# Comparing antibody Fv variants against an Alistipes tail terminator

The starting design is an antibody Fv whose heavy chain (HC) sits against a helix and neighboring strand of the tail terminator from Alistipes, while its light chain (LC) covers nearby loops.

Target: MLRNQLSAAVESAAQELGYGFRQGFEYRMGEVPIRFPAVWLVPPHVVRVEGREEGEIVYRATLHLMRLDRRYDEQAKERQWAEMERDALAMIGRIGKLQGIFCTGNIALTPAEFSLTRQGELSMKAEFDARLYFPNEPDDKP

Starting Fv: VH: QVQLVQSGAEVKKPGASVKVSCKAFGYTFTGDLIHWVRQAPGQGLEWVGWINPRTGGTRYAQKFQGRVTMTRDTSISTAYMELSRLRSDDTAVYYCARAEKENGGELDSWGQGTMVTVSS VL: DIQMTQSPSSVSASVGDRVTIACQASQWISKILNWYQQRPGKAPQLLIYAADDLESGVPSRFSGSGSGTDFTLTINSLQPEDFATYYCQQSASLPPTFGGGTKLEIK

A model of the two together, with the target as the first chain:
Amino acid sequence: MLRNQLSAAVESAAQELGYGFRQGFEYRMGEVPIRFPAVWLVPPHVVRVEGREEGEIVYRATLHLMRLDRRYDEQAKERQWAEMERDALAMIGRIGKLQGIFCTGNIALTPAEFSLTRQGELSMKAEFDARLYFPNEPDDKP
Amino acid sequence: QVQLVQSGAEVKKPGASVKVSCKAFGYTFTGDLIHWVRQAPGQGLEWVGWINPRTGGTRYAQKFQGRVTMTRDTSISTAYMELSRLRSDDTAVYYCARAEKENGGELDSWGQGTMVTVSS
Amino acid sequence: DIQMTQSPSSVSASVGDRVTIACQASQWISKILNWYQQRPGKAPQLLIYAADDLESGVPSRFSGSGSGTDFTLTINSLQPEDFATYYCQQSASLPPTFGGGTKLEIK
């Protein structure tokens, strides 16, 4: 349930910023045709759990923001990375404001020139922590 | 099989409001954004905004800020666009259109359009 | 906002002709450009996405090309149903913006 809340939050934030949304392990990125601009959510992993009946869970999430660019001009590449960097921060900020997400933080952004999908795109890897509360209610809904 | 069906034509006086509906068929309504695009008679296409049916989140073109409100009712798979303080230059056909979540923002399905006429 | 400029604004052609329509973006948009066809009295329909990929069900006589700022829609061997208005649209940055349209008329 909590994993689904995080992935749904990422999906909504991506769509609202004009990115197509996909998710899965990174090795599958080359096996699926991608329409750009796109974001790919790698399965998040738990980095911390606190509490017993109720508490916090912290996921570490990795997003690959991707834009198709076949121009080899250095200025064009920097412009694309700057745009994706801005979009990644905006996306993470939106995720942190969605219901079920307490906050986001611990952000690392890494540009990549080599295509992850073999379609010639540029990408920005965005890694961040997402903190969620888990309720300990007997009738909690999925 | 995706289909967007809009409400019928409207005639309004300046200063009034109009609310256009867009009912979705053939896909999961909450999965994809709904955009609104208008076209004045003899003119090109102009983006009005979008709504995310999952969250209710919206984005509006700057020229419509303060006059447009987009909403949805997920129980009947219907999106709405309300435009207030109508002027004669708001006379246009208003379209709803879908942007599939996996795609990069192209509008892959369009409603039939709703003519809104604003005349004194 | 990214401005999209289409040319020509109209073109007259005969059935069987080859027609080329140009679209220019005010900023670099890579290949994130879409083409729509609007027949008289009808809603627009998506024709081409990502500059050169045909939407499902679109005839192969339509093709797109370009990257960056300059894009072209080409229609080979015009058919009667192709007489319509064509719009380009960028979806690289919000807000999405449309070209002014190119009306294709029968000669």
């Amino acid at each position: 349930m909590l994993r689904n809340q995080l992935s749904a939050a990422v999906e909504s934030a991506a769509q609202e910023l004009g990115y197509g949304f996909r998710q899965g392990f990174e090795y599958r990125m080359g096996e699926v045709p991608i329409r750009f601009p796109a974001v790919w959510l790698v399965p998040p992993h738990v980095v911390r759990v606190e509490g017993r009946e109720e508490g916090e869970i912290v996921y570490r999430a990795t997003l690959h923001l991707m834009r198709l660019d076949r121009r080899y001009d250095e200025q064009a590449k920097e412009r694309q990375w700057a745009e994706m960097e801005r979009d990644a921060l905006a996306m993470i900020g939106r995720i942190g404001k969605l219901q079920g997400i307490f906050c986001t933080g611990n952000i690392a952004l890494t540009p990549a020139e080599f295509s992850l999908t073999r379609q010639g795109e540029l990408s920005m890897k965005a890694e961040f922590d997402a903190r969620l509360y888990f309720p300990n209610e007997p009738d909690d809904k999925p | 099989q995706v289909q967007l069906v809009q409400s019928g034509a409207e005639v309004k006086k300046p200063g009034a409001s109009v609310k256009v509906s867009c009912k979705a068929f053939g896909y999961t309504f909450t999965g994809d954004l709904i955009h609104w695009v208008r076209q004045a008679p003899g003119q090109g296409l102009e983006w009005v905004g979008w709504i995310n049916p999952r969250t209710g989140g919206t984005r509006y073109a700057q020229k419509f800020q303060g006059r447009v409100t987009m909403t949805r009712d997920t129980s009947i798979s219907t999106a709405y666009m309300e435009l207030s303080r109508l002027r004669s230059d708001d006379t246009a056909v208003y379209y709803c259109a879908r942007a599939e979540k996996e795609n990069g923002g192209e509008l892959d399905s369009w409603g039939q359009g709703t003519m809104v006429t604003v005349s004194s | 906002d990214i401005q999209m400029t289409q040319s020509p604004s109209s073109v007259s052609a005969s059935v069987g002709d080859r027609v080329t329509i140009a679209c220019q973006a005010s900023q670099w948009i890579s290949k994130i450009l879409n083409w729509y066809q609007q027949r008289p009295g009808k809603a627009p329909q998506l024709l081409i996405y990502a500059a050169d990929d045909l939407e499902s069900g679109v005839p192969s006589r339509f093709s797109g090309s370009g990257s960056g700022t300059d894009f072209t829609l080409t229609i080979n061997s015009l058919q009667p149903e192709d007489f319509a208005t064509y719009y380009c649209q960028q979806s690289a940055s919000l807000p999405p913006t449309f070209g002014g349209g190119t009306k294709l008329e029968i000669k």

Numbering is sequential along each chain, and residues without an HC or LC label belong to the target. Every structure and effect on binding here is computed, not measured.

CDR-H1 and CDR-H2 meet the helix at Glu11, Ser12, Gln15 and Glu16. CDR-H3 runs alongside Phe21 and Arg22 and shares Arg35 with the light chain, while CDR-L1 lies against Leu68 through Arg71. Each mutant is compared with the baseline, the best design up to that point.

## HC Leu33→Met + HC Glu102→Arg

This pair is predicted to diminish binding sharply. In the baseline, HC Leu33 rests against Gln15 and HC Glu102 forms a salt bridge with Arg22. The mutant cannot be placed reliably, but an arginine facing Arg22 could turn attraction into repulsion.

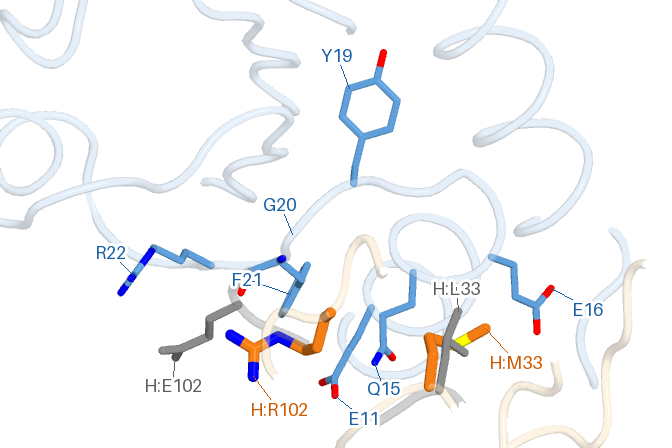
HC Leu33→Met + HC Glu102→Arg on the baseline pose near Gln15 and Arg22, with old side chains gray, new ones orange and target residues blue. In every panel, a dashed line is a polar contact in that particular model; a bond that most other predictions lack is treated as absent in the text.

## HC Asn52→Phe + HC Glu106→Lys + LC Ala92→Ser

The mutant badly underperforms in silico and has no dependable pose. Phenylalanine cannot reproduce the hydrogen bond from HC Asn52 to Glu16, and lysine reverses the charge that pairs HC Glu106 with Arg35. Either could be costly, whereas LC Ala92 only grazes Arg67.

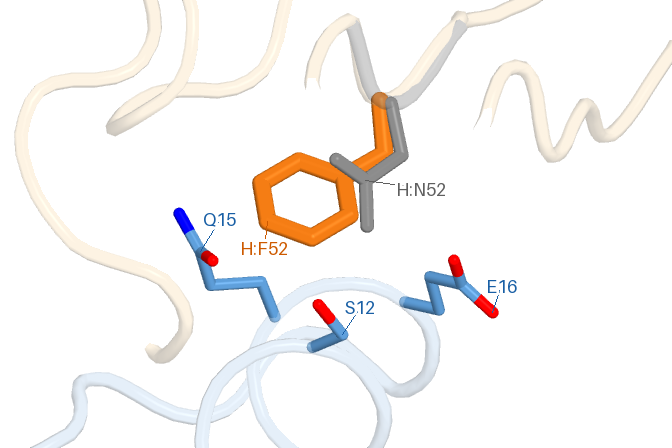
HC Asn52→Phe overlaid beside Ser12, Gln15 and Glu16.

## LC Trp28→Tyr + LC Lys31→Leu + LC Ala92→Ser

This combination outperforms the start in silico, and all three substitutions enter the baseline. In CDR-L1, LC Tyr28 keeps tryptophan's hydrogen bond to Asp69 and its contact with Arg79, though it no longer packs against Asp69 or Arg71. LC Leu31 still lies against Leu68 and Arg70 and adds Asp69. LC Ser92, like alanine, only brushes Arg67.

Leucine preserves lysine's packing while removing a positive charge beside Arg70. That is a plausible source of the gain, although no mutant isolates it.

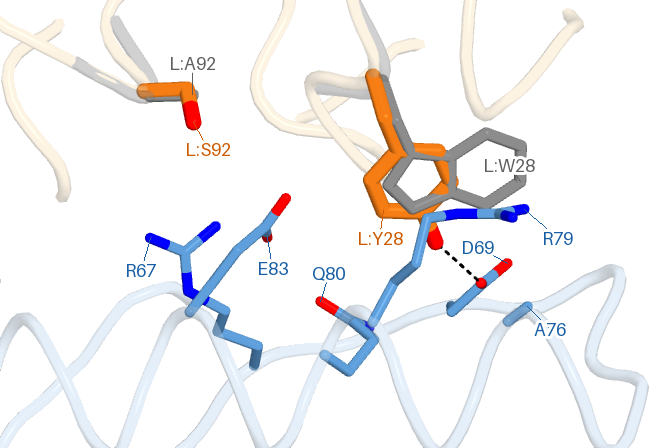
LC Trp28→Tyr + LC Ala92→Ser with Arg67, Asp69 and Arg79.

## LC Ile32→Tyr + LC Tyr49→Asp + LC Asp52→Trp

The calculation strongly disfavors this set and leaves its placement unresolved. In the baseline, LC Ile32 touches Pro37, framework residue LC Tyr49 packs against and hydrogen-bonds to Arg35, and LC Asp52 pairs with Arg70. Tryptophan cannot keep that salt bridge, and the new aspartate, despite a suitable charge, may be too short to replace tyrosine against Arg35.

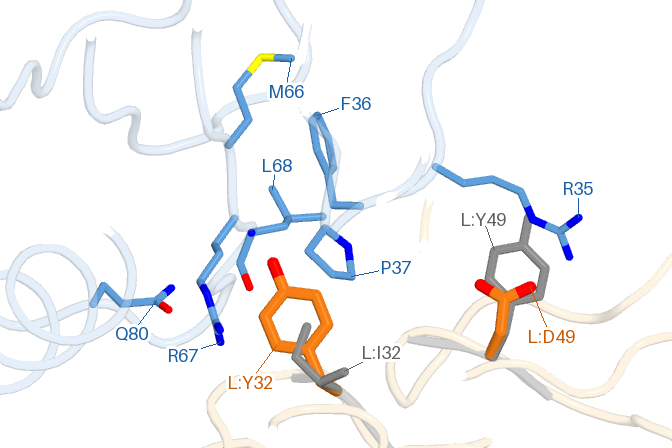
LC Ile32→Tyr + LC Tyr49→Asp superimposed near Arg35, Phe36 and Pro37.

## HC Gly31→Ala + HC Glu106→Arg

This mutant is expected to be a weaker binder. HC Ala31 retains the backbone hydrogen bond to Gln15. HC Arg106 trades the salt bridge with Arg35 for a hydrogen bond to the Phe36 backbone, and HC Asn103 loses its backbone bond to Gly20. The charge reversal in CDR-H3 therefore looks the likelier cause.

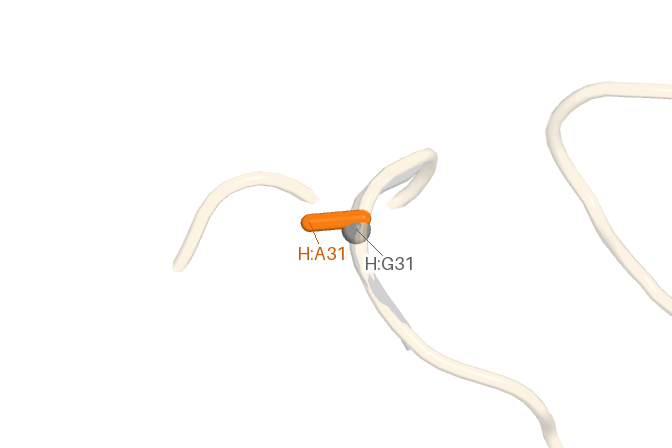
HC Gly31→Ala, with no target residue close enough to draw.

## HC Thr30→Leu + HC Asp32→Gly + LC Tyr49→Asp

The result is far inferior by the score, with no trustworthy pose. HC Thr30 has no steady target contact and HC Asp32 only skims Gln15, so their contacts explain little. Removing the LC Tyr49 ring from Arg35 is again a suspect, though glycine might also loosen CDR-H1.

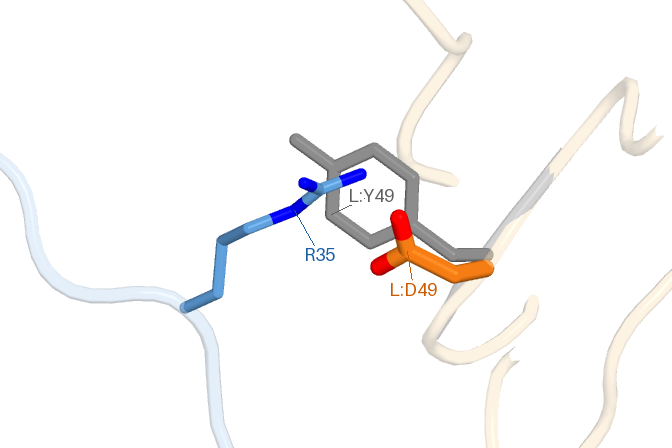
LC Tyr49→Asp on the baseline pose beside Arg35.

## HC Glu102→Gly + LC Ser30→Gln + LC Leu94→Met

Predicted binding falls steeply, and the new contacts are uncertain. Glycine removes the side chain that HC Glu102 sets against Arg22 and may make CDR-H3 more flexible. The other sites have less to lose in this baseline: LC Ser30 lightly touches Leu68, Asp69 and Gln80, and LC Leu94 just reaches Glu16.

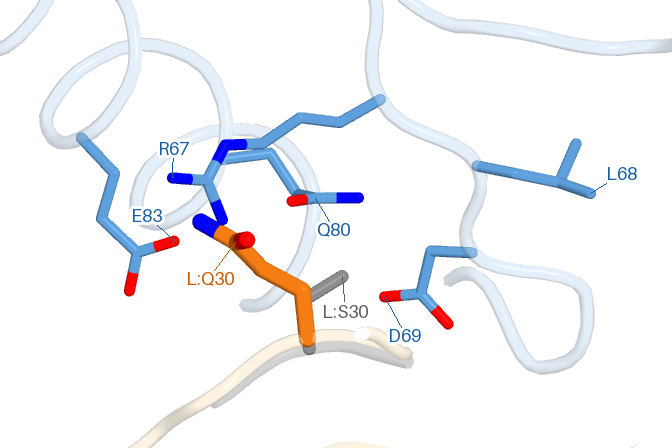
LC Ser30→Gln overlaid near Leu68, Asp69 and Gln80.

## HC Asn52→Met + LC Tyr28→Leu

A much weaker binder is expected from this pair. HC Asn52 hydrogen-bonds to Ser12 and Glu16, while LC Tyr28 bonds to Asp69 and leans on Arg79. No reliable complex emerges, but both replacements are nonpolar and would presumably leave polar target groups without their partners.

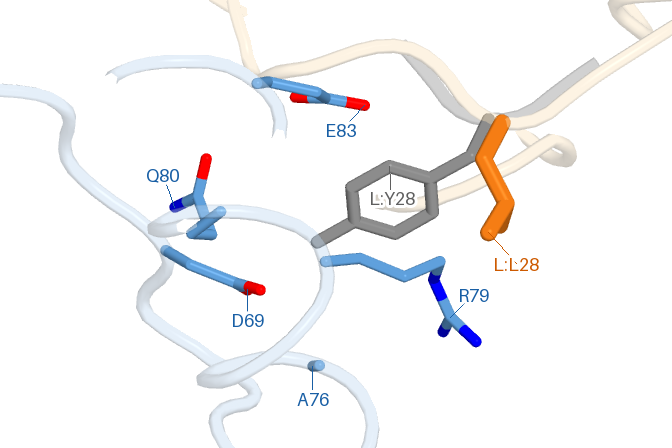
LC Tyr28→Leu superimposed near Asp69 and Arg79.

## LC Leu31→Val + LC Ala50→Phe

These substitutions underperform by a wide margin in silico, without settling into a clear pose. LC Leu31 covers Leu68, Asp69 and Arg70, which the shorter valine may struggle to reach. LC Ala50 in CDR-L2 makes no consistent target contact, and a phenyl ring there could crowd its neighbors.

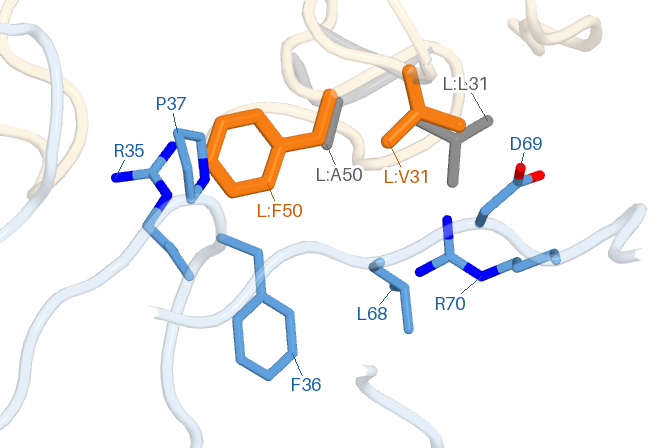
LC Leu31→Val + LC Ala50→Phe overlaid near Arg35, Phe36, Leu68 and Arg70.

## LC Ser30→Arg + LC Asp52→Met + LC Leu94→Asn

This trio is heavily disfavored by the calculation, and its geometry is uncertain. LC Ser30 and LC Leu94 make only glancing contacts in the baseline, but LC Asp52 has a salt bridge with Arg70. Removing that acid while adding arginine probably suits the arginine-rich target loop poorly.

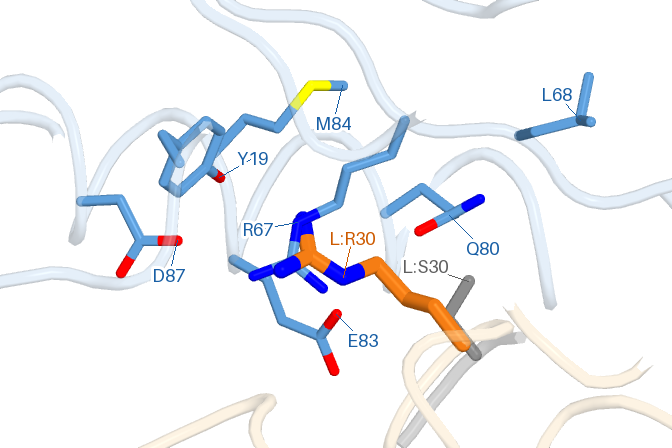
LC Ser30→Arg on the baseline pose near Arg67, Leu68 and Gln80.

## HC Arg54→Thr + HC Gly104→Gln

By the score, this mutant is greatly inferior. In the baseline, HC Arg54 only brushes Ala8, Glu11 and Ser12, and HC Gly104 barely meets Gly18, Gly20 and Pro37. With no credible mutant pose, these light contacts do not explain the drop. Glutamine may fit poorly, or the arginine's charge may matter near the acidic helix.

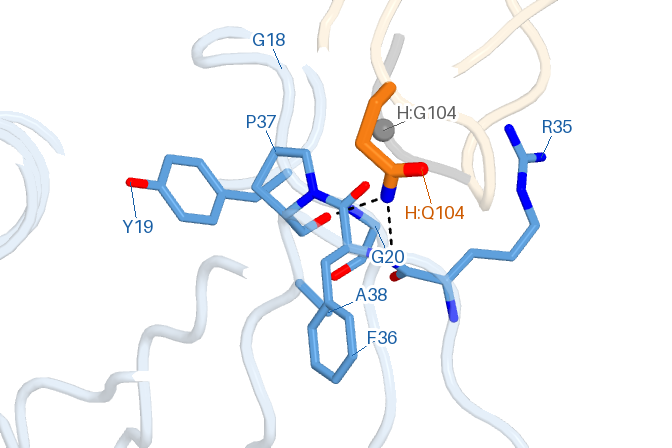
HC Gly104→Gln among Gly18, Tyr19, Gly20 and Pro37.

## HC Lys101→His + HC Asn103→Tyr

The pair is predicted to diminish binding severely. HC Lys101 forms a salt bridge with Glu11 and lies against Gln15, while HC Asn103 hydrogen-bonds to Arg35. Their backbones also bond to those of Phe21 and Gly20, respectively. The mutant's arrangement is unknown, but mostly neutral histidine would likely forfeit the salt bridge, and two rings could disturb the backbone pairing.

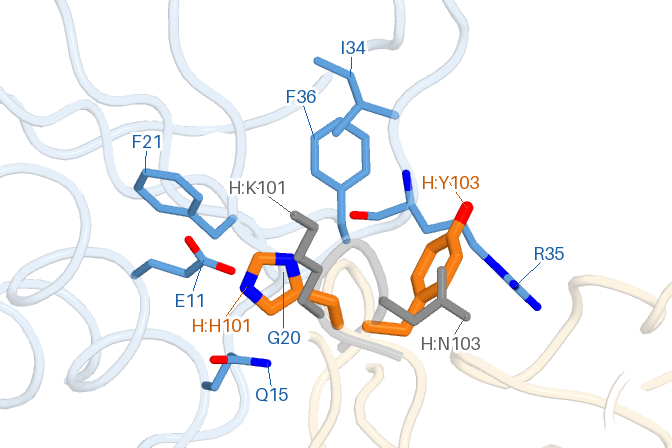
HC Lys101→His + HC Asn103→Tyr overlaid near Glu11, Gly20, Phe21 and Arg35.

## HC Glu106→Thr + LC Ser30→Asn + LC Leu31→Ile

In silico, this set falls far short of the baseline and yields no convincing pose. Threonine cannot supply the charge that HC Glu106 offers Arg35. Isoleucine branches closer to the backbone than LC Leu31 and may fit Leu68 through Arg70 less well, while the effect at the lightly engaged LC Ser30 is unclear.

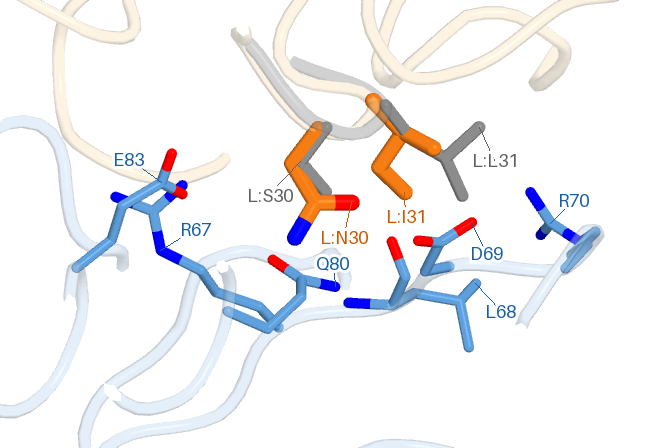
LC Ser30→Asn + LC Leu31→Ile superimposed beside Leu68, Asp69 and Arg70.

## HC Trp50→Tyr + HC Glu102→Gln

The calculation strongly disfavors these conservative substitutions and cannot place the mutant with confidence. Tyrosine offers less surface than HC Trp50 for packing against Glu16. Glutamine keeps the shape of HC Glu102 but lacks its charge for Arg22. Either change could account for the loss.

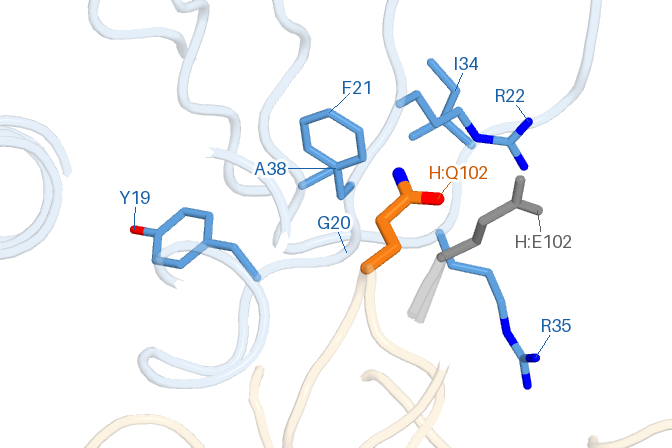
HC Glu102→Gln on the baseline pose near Phe21, Arg22 and Arg35.

## HC Gly31→Ser + HC Gly104→Val

This pair is predicted to boost binding, and both substitutions are carried forward. HC Ser31 keeps the backbone hydrogen bond to Gln15. HC Val104 packs against Gln15, Gly18 and Tyr19, where glycine hardly engaged the target. A compact nonpolar side chain plausibly fills spare room at the helix's end, although serine may contribute too.

Elsewhere, HC Lys101 gains packing against Glu11, LC Ile32 meets Phe36, and LC Tyr28 bonds to the Arg70 backbone. In exchange, HC Glu102 loses its salt bridge with Arg22 and HC Asn103 its hydrogen bonds to Gly20 and Arg35, so those bonds appear dispensable in this setting.

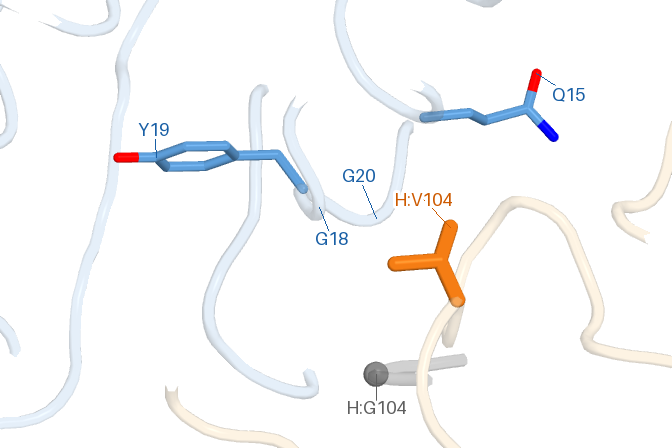
HC Gly104→Val with Gln15, Gly18, Tyr19 and Gly20.

## HC Lys101→Arg + LC Ser91→Lys + LC Leu94→Ser

Against the updated baseline, this mutant is expected to be a far weaker binder. HC Arg101 keeps the Glu11 salt bridge and Phe21 backbone bond but loses packing against Glu11 and Gln15. In CDR-L3, LC Lys91 packs against Pro37, which serine only grazed, and bonds to the Phe36 backbone. LC Ser94 gives up leucine's contact with Gly18 and merely skims Glu16.

Along the helix, HC Asn52 switches from Glu16 to Gln15, and HC Trp50 gains contact with Gln15 as HC Ser31 loses its bond there. The added contacts apparently cannot offset the disturbed fit around the helix.

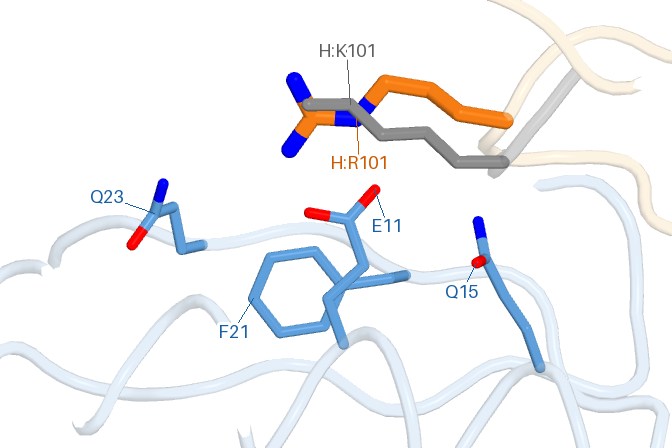
HC Lys101→Arg beside Glu11, Gln15 and Phe21.

## HC Asp32→Asn + LC Tyr28→Phe + LC Ser30→Leu

This combination greatly underperforms in silico, with no secure pose. In the baseline, LC Tyr28 hydrogen-bonds to the backbone of Arg70 and Arg71, and LC Ser30 to that of Leu68. Removing both hydroxyl groups probably matters more than altering HC Asp32, which scarcely touches Gln15.

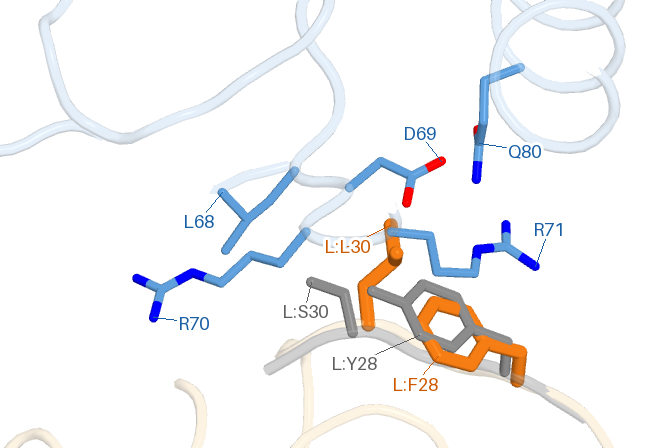
LC Tyr28→Phe + LC Ser30→Leu overlaid along Leu68 through Arg71.

## The resulting design and what the target wants

The best design of the series carries HC Gly31→Ser + HC Gly104→Val + LC Trp28→Tyr + LC Lys31→Leu + LC Ala92→Ser. It is far superior to the start by the score, and its interface is confidently predicted.

Final Fv: VH: QVQLVQSGAEVKKPGASVKVSCKAFGYTFTSDLIHWVRQAPGQGLEWVGWINPRTGGTRYAQKFQGRVTMTRDTSISTAYMELSRLRSDDTAVYYCARAEKENVGELDSWGQGTMVTVSS VL: DIQMTQSPSSVSASVGDRVTIACQASQYISLILNWYQQRPGKAPQLLIYAADDLESGVPSRFSGSGSGTDFTLTINSLQPEDFATYYCQQSSSLPPTFGGGTKLEIK

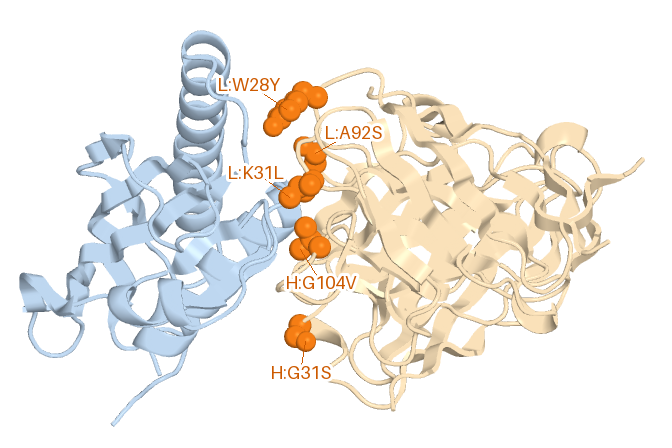
The whole final complex, with the target pale blue, the binder pale orange and side chains that differ from the start as orange spheres.

Because every mutant combines substitutions, preferences at single positions are inferences. At the helix, the predictions favor polar partners for Glu16 at HC Asn52 and HC Thr55, positive charges for Glu11 at HC Arg54 and HC Lys101, and packing from HC Leu33 and HC Trp50. Near Gly18, they favor the aliphatic side chains of HC Val104 and LC Leu94.

For Arg35, they favor the acidic HC Glu106, the ring and hydroxyl of LC Tyr49, and the small HC Asn103. Glutamate remains the preferred choice at HC position 102, even though it ends up only packing against Arg22. Along Leu68 through Arg71, they favor hydroxyl groups at LC Tyr28 and LC Ser30 beside an uncharged LC Leu31.

The predictions argue against placing positive charges opposite the target's arginines, replacing hydrogen-bonding side chains with nonpolar ones, and giving up packing at the helix for new contacts elsewhere.